# A nanobody against a GST N-terminal domain-containing protein

The starting design is a 122-residue nanobody that sets all three CDR loops against a GST N-terminal domain-containing protein from Oceanospirillaceae.

Target sequence: MKYALYYYDSCPFCQRVLRVLPNVNVPVEKRNVAQHAHFRNEQYAATHRTTVPCLLIEDGDQQQWMFESADIIRYLQTL

Starting nanobody: ELQLVESGGGLVQAGGSLTVSCAASGRTLSIIVLAWSRQAPGKERELVAGIIVGGLANYADTVKGRFTISRDNAKNTLYLQMNSLKPEDTAMYYCAAGNVGGFLRLSDYKYWGQGTQVTVSG

A model of the two together, with the target as the first chain:
Amino acid sequence: MKYALYYYDSCPFCQRVLRVLPNVNVPVEKRNVAQHAHFRNEQYAATHRTTVPCLLIEDGDQQQWMFESADIIRYLQTL
Amino acid sequence: ELQLVESGGGLVQAGGSLTVSCAASGRTLSIIVLAWSRQAPGKERELVAGIIVGGLANYADTVKGRFTISRDNAKNTLYLQMNSLKPEDTAMYYCAAGNVGGFLRLSDYKYWGQGTQVTVSG
């Protein structure tokens, strides 16, 4: 399993997810969509959405693009 | 590609219990979100429950505490255990799958089964 968080710093819901990351027992790559347009572009290409936070979960070829900060936090806390 | 087939629907008395099943074939389901939705006659389809890898589940408020969603990855099967059934639970129940979004949006689910009818008599 690989994990990447799509976010930008001024987003209040993103900050809620970022605050739990130090307690998550797996590596989560941070992908700042405001600083790097290619992250925004890849999220949109896969999901047709630009909203953040968004968690990408990868298992080999399979991807899950999870939205909603509350769901993301609950999922990360199970890891 | 991914195919979903529901079964286990039927007639049950109010207060009773029923389990519906959804067999998935055609692809591995390691991290895909699976869900149950339902549609009563003349009403819009609504999400009932969803489940992701690791077993995290979300429920609609109308079924919380009465329904339990589960998945068996070895059998590629999704289940919905329905307890304390009410006449308003009468609907066609559809299995669904998606890899974008969360539990909250019906439009996030790309793959759908044909449905299985659940009828709750009062």

Numbering runs sequentially along each chain, not by an antibody scheme, and residues belong to the binder unless marked as the target's. CDR1 lies across the target strands around Asp59 and Gln62, while CDR2 meets the target helix carrying Asp71, Arg74 and Tyr75. CDR3 pairs its backbone with that of target Trp65 and reaches the target's loop residues Arg49 and Glu68.

Every structure here is computed, and every effect comes from comparing predicted interfaces rather than from measurement. Each candidate is made from the current lead, the best design so far, and its mutations are kept only if it improves on that lead.

## The CDR3 backbone pairing and the CDR1 patch

The first candidate carries p.Val100Lys, replacing a CDR3 valine that rests against target Thr47, Trp65 and Phe67. Bearing this substitution, the nanobody is predicted to bind far less strongly than the starting design. No reliable binding geometry emerges. A long, charged side chain is probably a poor match for this largely aromatic patch.

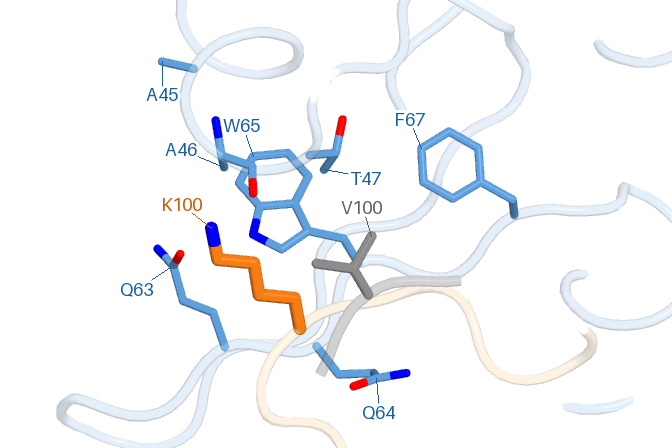
The p.Val100Lys variant is laid onto the earlier pose near target Thr47, Trp65 and Phe67, with the old side chain gray, the new one orange and target residues blue. Here and below, any dashes link polar atoms that lie close in one sampled model; some don't hold up in repeat predictions, and the text doesn't count them.

In CDR1, p.Leu29Gln changes a leucine with no consistent target contact. The predicted effect on binding is severely detrimental, and the nanobody cannot be placed with confidence. Contacts do not explain this, though the leucine may support the loop's shape from within.

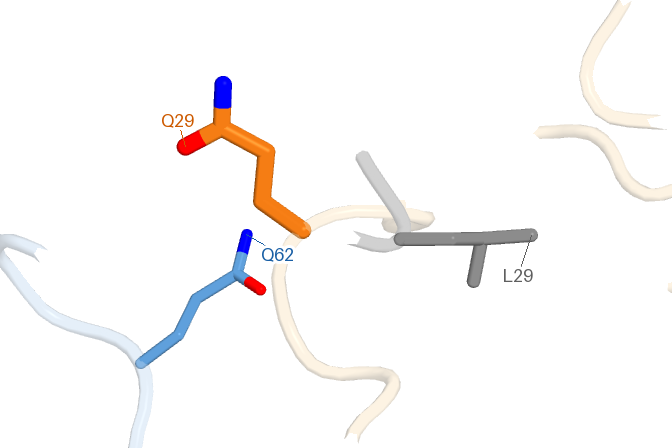
The p.Leu29Gln variant is overlaid on the earlier pose near target Gln62.

The mutation p.Ile31Tyr replaces an isoleucine nestled among target Met1, Ile57, Glu58, Asp59, Gln62, Gln63 and Gln64. Once it is introduced, the modelled interaction weakens sharply, leaving no dependable pose. Tyrosine's shape or its hydroxyl may fit badly here, although one result cannot rule out every aromatic ring.

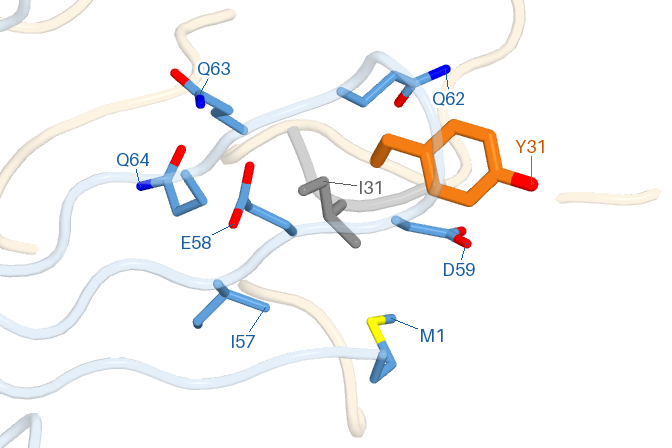
The p.Ile31Tyr variant is laid onto the earlier pose beside target Met1, Ile57 and Gln64.

The next candidate combines p.Val100Ser, at the valine touching target Thr47, Trp65 and Phe67, with p.Gly101Met, at a glycine whose backbone hydrogen-bonds to that of target Trp65. Its predicted binding trails the current lead's by a wide margin, and its placement is uncertain. Losing valine's nonpolar contact would fit the lysine result, but the two mutations cannot be separated.

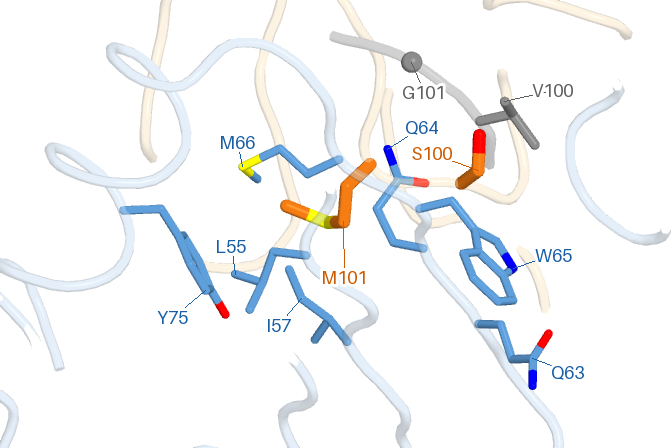
The p.Val100Ser and p.Gly101Met variant is overlaid on the earlier pose near target Gln64, Trp65 and Met66.

## The target's aspartates and the loops around them

With p.Ser30Gln, a longer amide replaces a serine that hydrogen-bonds to target Asp59 and Gln62. Predicted affinity shows a steep decline from the current lead, which is still the starting design. There is no trustworthy pose to show why.

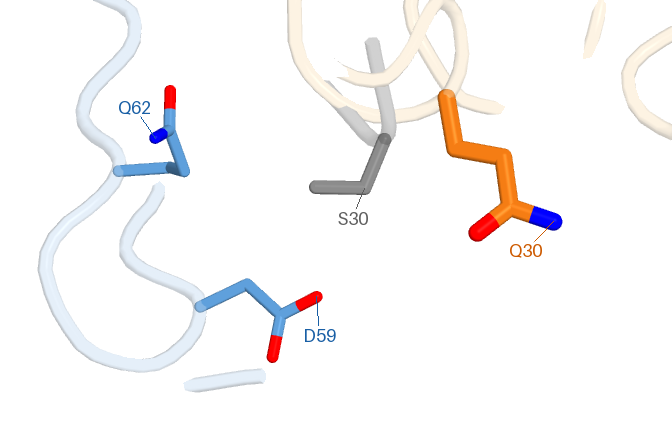
The p.Ser30Gln site is shown with target Asp59 and Gln62.

Another candidate changes the same serine by p.Ser30Arg and adds p.Asn58Lys, at a CDR2 asparagine that hydrogen-bonds to target Asp71 and Arg74. Bearing both, the nanobody is predicted to bind more strongly, and it becomes the current lead. Arg30 forms a salt bridge with target Asp59 and a hydrogen bond to that residue's backbone, while its own backbone bonds to target Gln62. Lys58 trades the asparagine's hydrogen bonds for a salt bridge with target Asp71. Nearby, Arg27 gains a salt bridge with target Asp61, and Ile31 loses contact with target Asp59. Placing positive charges beside acidic residues is the likely benefit, though neither mutation can be credited alone.

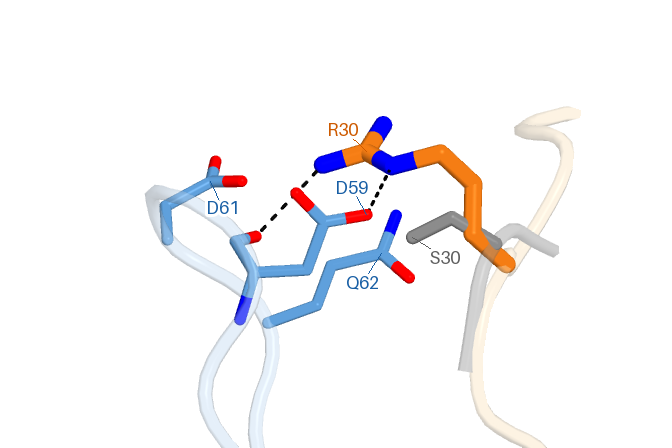
The p.Ser30Arg site is shown with target Asp59, Asp61 and Gln62.

On this new background, p.Phe103Leu shrinks a CDR3 residue that has no lasting contact with the target. The computed effect on binding is detrimental. Leucine makes no lasting contact either, but other residues shift: Arg27, Ile52 and Val53 lose contacts with target Asp61, Asp71 and Gln64, respectively, while Ile31 meets target Asp59 and Leu56 meets target Asp71. The phenylalanine may help position the loops.

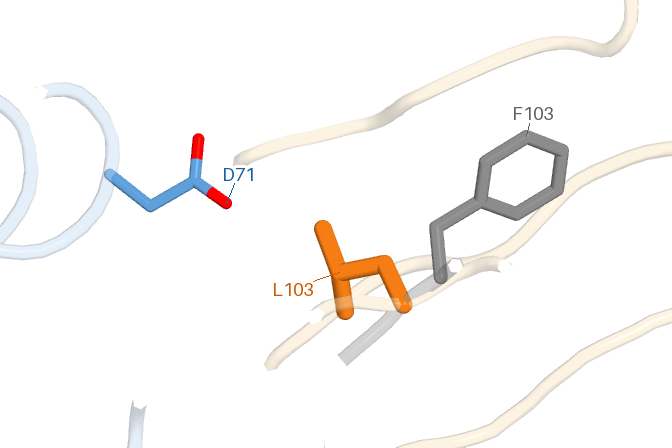
The p.Phe103Leu site appears with target Asp71.

## The glutamine-rich strand and the neighbouring helix

The mutations p.Gly55Arg and p.Asn99Leu come together. Gly55 has no regular target partner, whereas Asn99 hydrogen-bonds to the backbone of target Gln63 and pairs its own backbone with that of target Trp65. Once both are introduced, the predicted interaction weakens greatly, with no reliable arrangement of the complex. Leucine's side chain cannot form hydrogen bonds, which makes position 99 a suspect, but this pair does not isolate it.

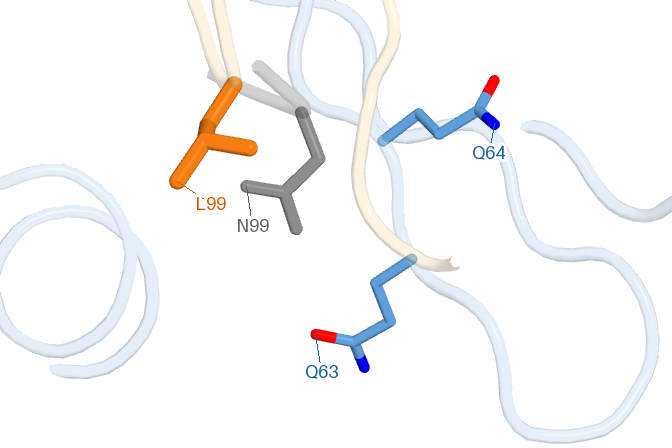
The p.Asn99Leu site is shown with target Gln63 and Gln64.

Next, p.Asn99Leu is paired with p.Ile31Leu, at the isoleucine lying against target Met1, Ile57, Glu58 and Gln62 through Gln64. Predicted binding by this variant trails that of the current lead. Leu99 keeps the backbone pairing with target Trp65 but loses the bond to target Gln63, a plausible cause of the decline. Leu31 exchanges target Gln64 for Asp59, and Arg30 gains a salt bridge with target Asp61 and contact with target Gln62.

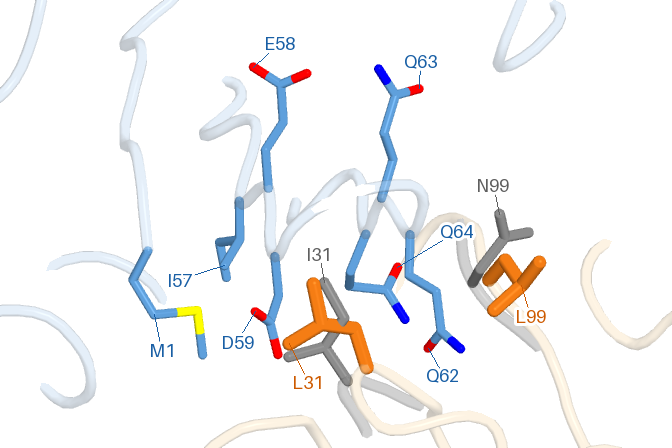
The p.Ile31Leu and p.Asn99Leu sites appear with target Met1, Ile57, Gln63 and Gln64.

Another candidate joins p.Arg30Lys, at the arginine bridging to target Asp59, with p.Gly101Arg, at the glycine paired with target Trp65. Computed affinity falls far below the current lead's, and no credible pose is found. Lysine keeps the charge but may miss arginine's reach and hydrogen bonds, or arginine may be unsuitable at position 101. Either change could be responsible.

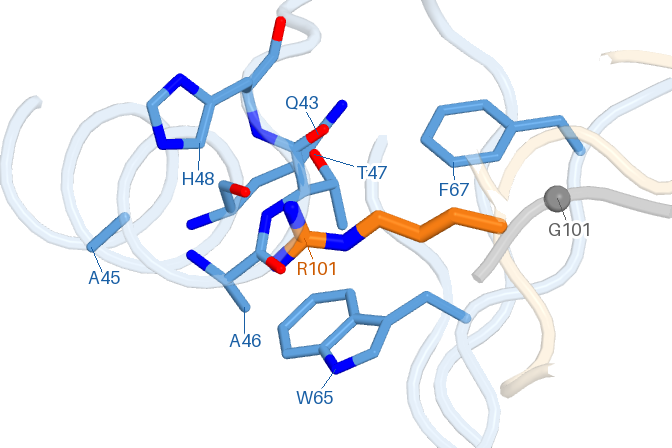
The variant with p.Gly101Arg is laid onto the earlier pose near target Thr47, Trp65 and Phe67.

The pair p.Val33Leu and p.Gly55Arg alters a valine that only grazes target Gln64 and a glycine without a steady partner. Bearing these substitutions, the nanobody is expected to bind with about the same strength. The Leu33 backbone hydrogen-bonds to target Gln64, and Arg55 lies against target Tyr75 and Leu79. Losses elsewhere, including the bridge from Arg27 to target Asp61, may offset these gains.

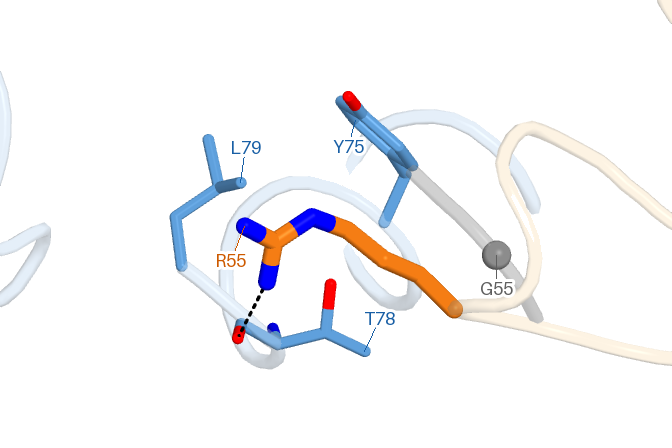
The p.Gly55Arg site is shown with target Tyr75, Thr78 and Leu79, with the old binder laid onto the new pose.

Alone, p.Ile31Leu moves the branch point of the side chain resting on target Met1 and the strands. Its predicted effect on binding is essentially neutral. Leucine covers much the same patch, trading target Gln64 for Asp59 and adding a backbone hydrogen bond to target Gln62. This points to Leu99 as the cost in their earlier pairing.

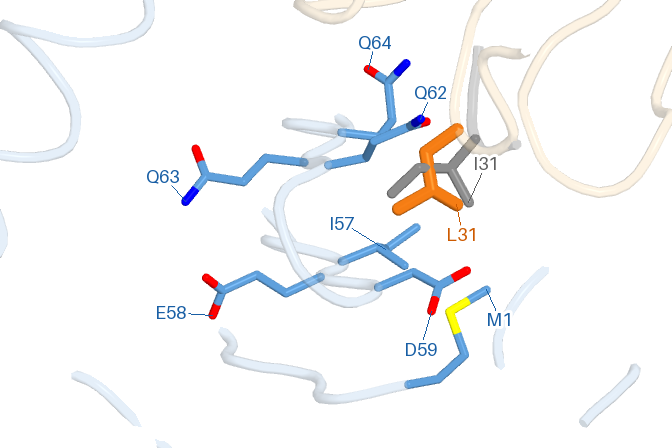
The p.Ile31Leu site appears among target Met1, Ile57, Asp59 and Gln62.

The mutations p.Ile31Phe and p.Gly101Tyr put rings on that same patch and at the glycine paired with target Trp65. Once they are introduced, the modelled interaction persists at about the same strength. Phe31 retains the isoleucine's partners. Tyr101 pairs its backbone with both target Trp65 and Phe67 and leans on target Met66 and Asp71. Meanwhile Arg27, Thr28 and Arg30 each lose polar contact with the target, perhaps cancelling the benefit. In this combination, at least, both positions accept large side chains, so bulk alone seems unlikely to explain the earlier declines.

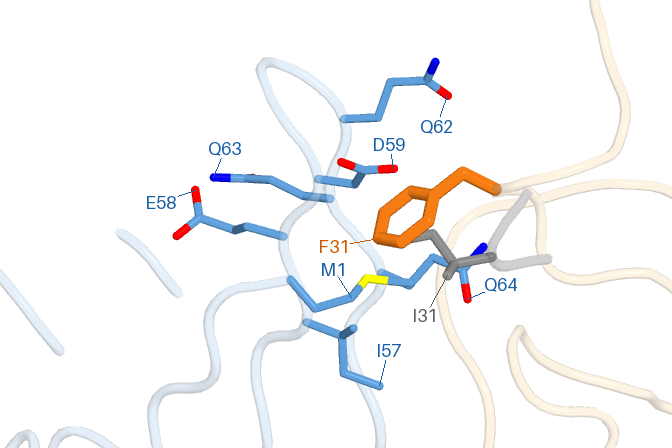
The p.Ile31Phe site appears among target Met1, Ile57, Asp59 and Gln64.

Now p.Asn99Leu comes by itself, replacing the asparagine bonded to the backbones of target Gln63 and Trp65. Its predicted binding lags far behind the current lead's, and the complex has no well-defined pose. This mutation is thus sufficient for a large loss, probably because the asparagine's amide helps fasten CDR3 along the target strand.

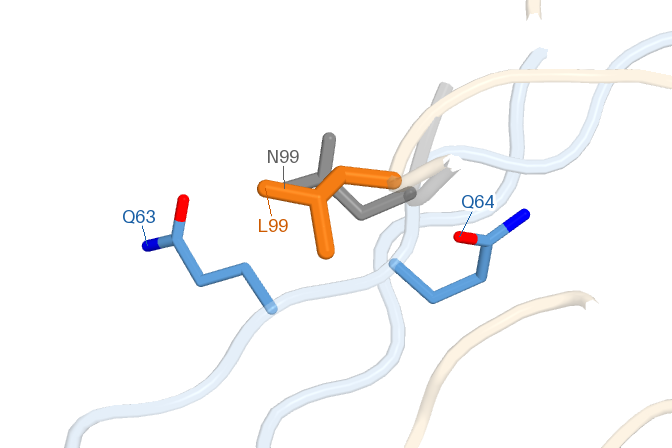
The lone p.Asn99Leu mutation is shown beside target Gln63 and Gln64.

The following candidate repeats p.Ile31Leu on the patch around target Ile57 and adds p.Gly98Thr, at a glycine whose backbone hydrogen-bonds to target Gln64. Predicted affinity improves, and both mutations pass into the current lead. Leu31 keeps most of the patch, but Thr98 only brushes target Gln64. Arg27 loses its bridge to target Asp61, and Val100 its backbone bond to target Gln64. Because p.Ile31Leu alone is neutral, the gain appears to come from threonine, at least alongside Leu31. The contacts do not explain it, though replacing a flexible glycine may steady CDR3.

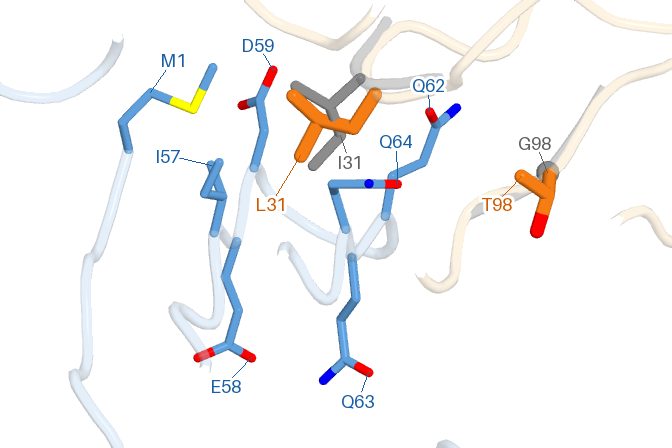
The p.Ile31Leu and p.Gly98Thr sites are shown with target Ile57, Gln62 and Gln64.

## CDR3 from the target strand to the adjoining loops

The mutation p.Leu104Arg replaces a leucine resting against target Glu68. Bearing this substitution, the nanobody is predicted to bind more strongly, and it becomes the current lead. Arg104 preserves the contact and adds a salt bridge to the same glutamate. Arginine probably suits the site because its hydrocarbon stem can stand in for leucine while its tip complements the negative charge.

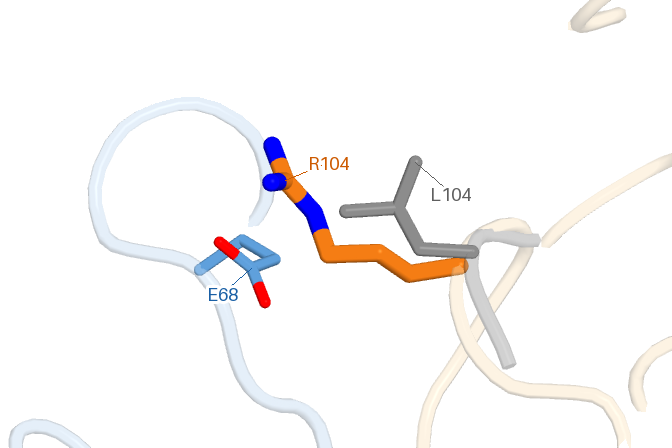
The p.Leu104Arg site is shown with target Glu68.

Next, p.Gly101Asp changes the glycine paired with target Trp65, and p.Arg105His changes an arginine lying against the like-charged target Arg49. Their joint effect on predicted binding is detrimental. Asp101 keeps the pairing, bonds through its backbone to target Gln64 and touches target Phe67, while His105 scarcely reaches target Arg49. Arg104 gains a bridge to target Asp71, but Val100 loses contact with target Trp65. Lost packing may outweigh any relief of repulsion, or aspartate may be unwelcome near the target's acidic residues.

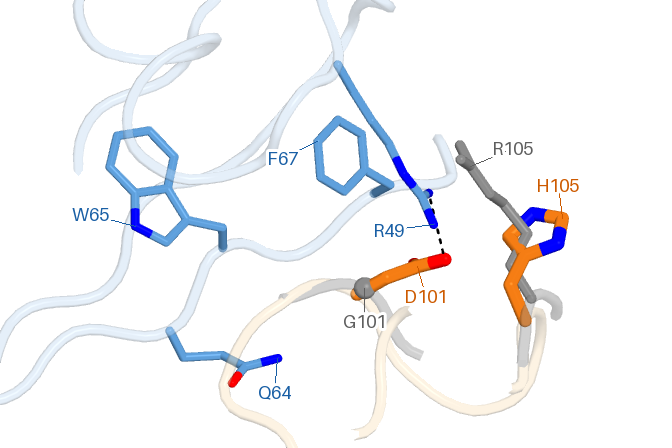
The p.Gly101Asp and p.Arg105His sites appear with target Arg49, Gln64, Trp65 and Phe67.

The pair p.Gly55Arg and p.Asn99Leu returns on the updated lead, where Gly55 still lacks a partner and Asn99 still bonds to target Gln63 and Trp65. Once the pair is introduced, the computed interaction weakens greatly. Arg55 finds no stable contact, and Leu99 keeps only the backbone pairing. New backbone bonds from Leu31 and Val100 to target Gln64 apparently cannot make up for the missing amide.

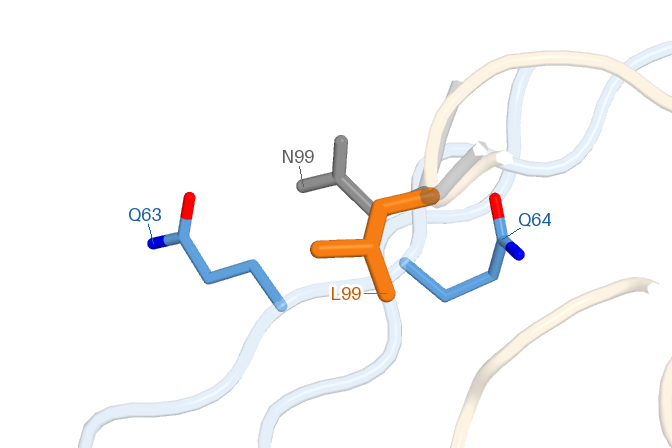
The p.Asn99Leu site in this candidate is shown with target Gln63 and Gln64.

The mutation p.Gly102Ser adds a small polar side chain where glycine makes no sustained target contact. Predicted binding by this variant trails that of the current lead. Ser102 gains a hydrogen bond to target Asp71, so the contacts do not account for the loss. The loop may need a backbone shape that glycine adopts more easily.

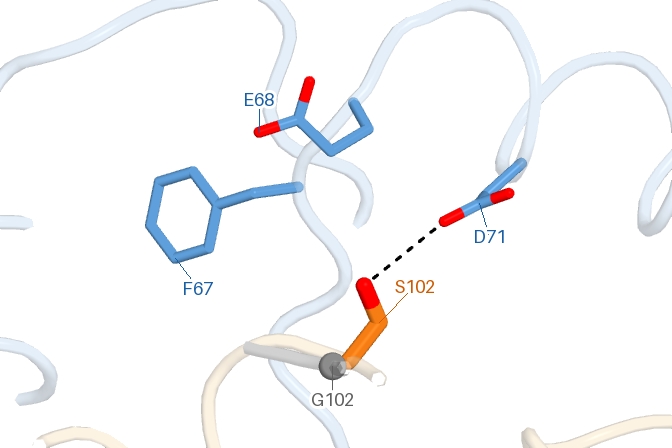
The p.Gly102Ser site appears with target Phe67, Glu68 and Asp71.

## The interface as a whole

The best design carries p.Ser30Arg, p.Ile31Leu, p.Asn58Lys, p.Gly98Thr and p.Leu104Arg. Its interface is modelled with confidence, and its predicted binding is far better than the starting design's.

Final nanobody: ELQLVESGGGLVQAGGSLTVSCAASGRTLRLIVLAWSRQAPGKERELVAGIIVGGLAKYADTVKGRFTISRDNAKNTLYLQMNSLKPEDTAMYYCAATNVGGFRRLSDYKYWGQGTQVTVSG

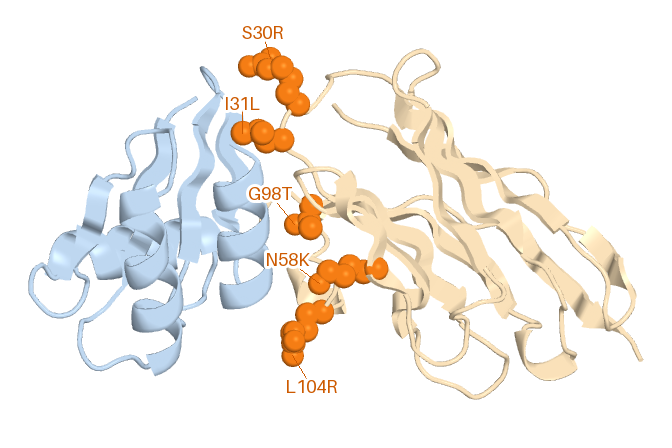
The final complex is shown with the target pale blue, the binder pale orange and the side chains that differ from the start as orange spheres.

The predictions favor a binder that pairs with the target's strand and meets the surrounding acidic residues with positive charge. At the centre, they favor Asn99 bonded to the backbone of target Gln63, the backbones of positions 99 and 101 paired with target Trp65, and a compact, nonpolar Val100. Position 31 suits isoleucine or leucine, and threonine at 98 is favored alongside Leu31. Around this core, the favored charges are Arg104 at target Glu68 and, as a pair, Arg30 at target Asp59 and Asp61 with Lys58 at target Asp71. Asp108 keeps its salt bridge to target Arg49, though no mutation probes its contribution.

The predictions argue against leucine at 99, lysine at 100, glutamine at 30 and tyrosine at 31. Replacements for Gly101 appear only in combinations, and none of those improves on the lead. The predictions also favor keeping Leu29, Gly102 and Phe103, which make no steady contact with the target but may shape the loops that do.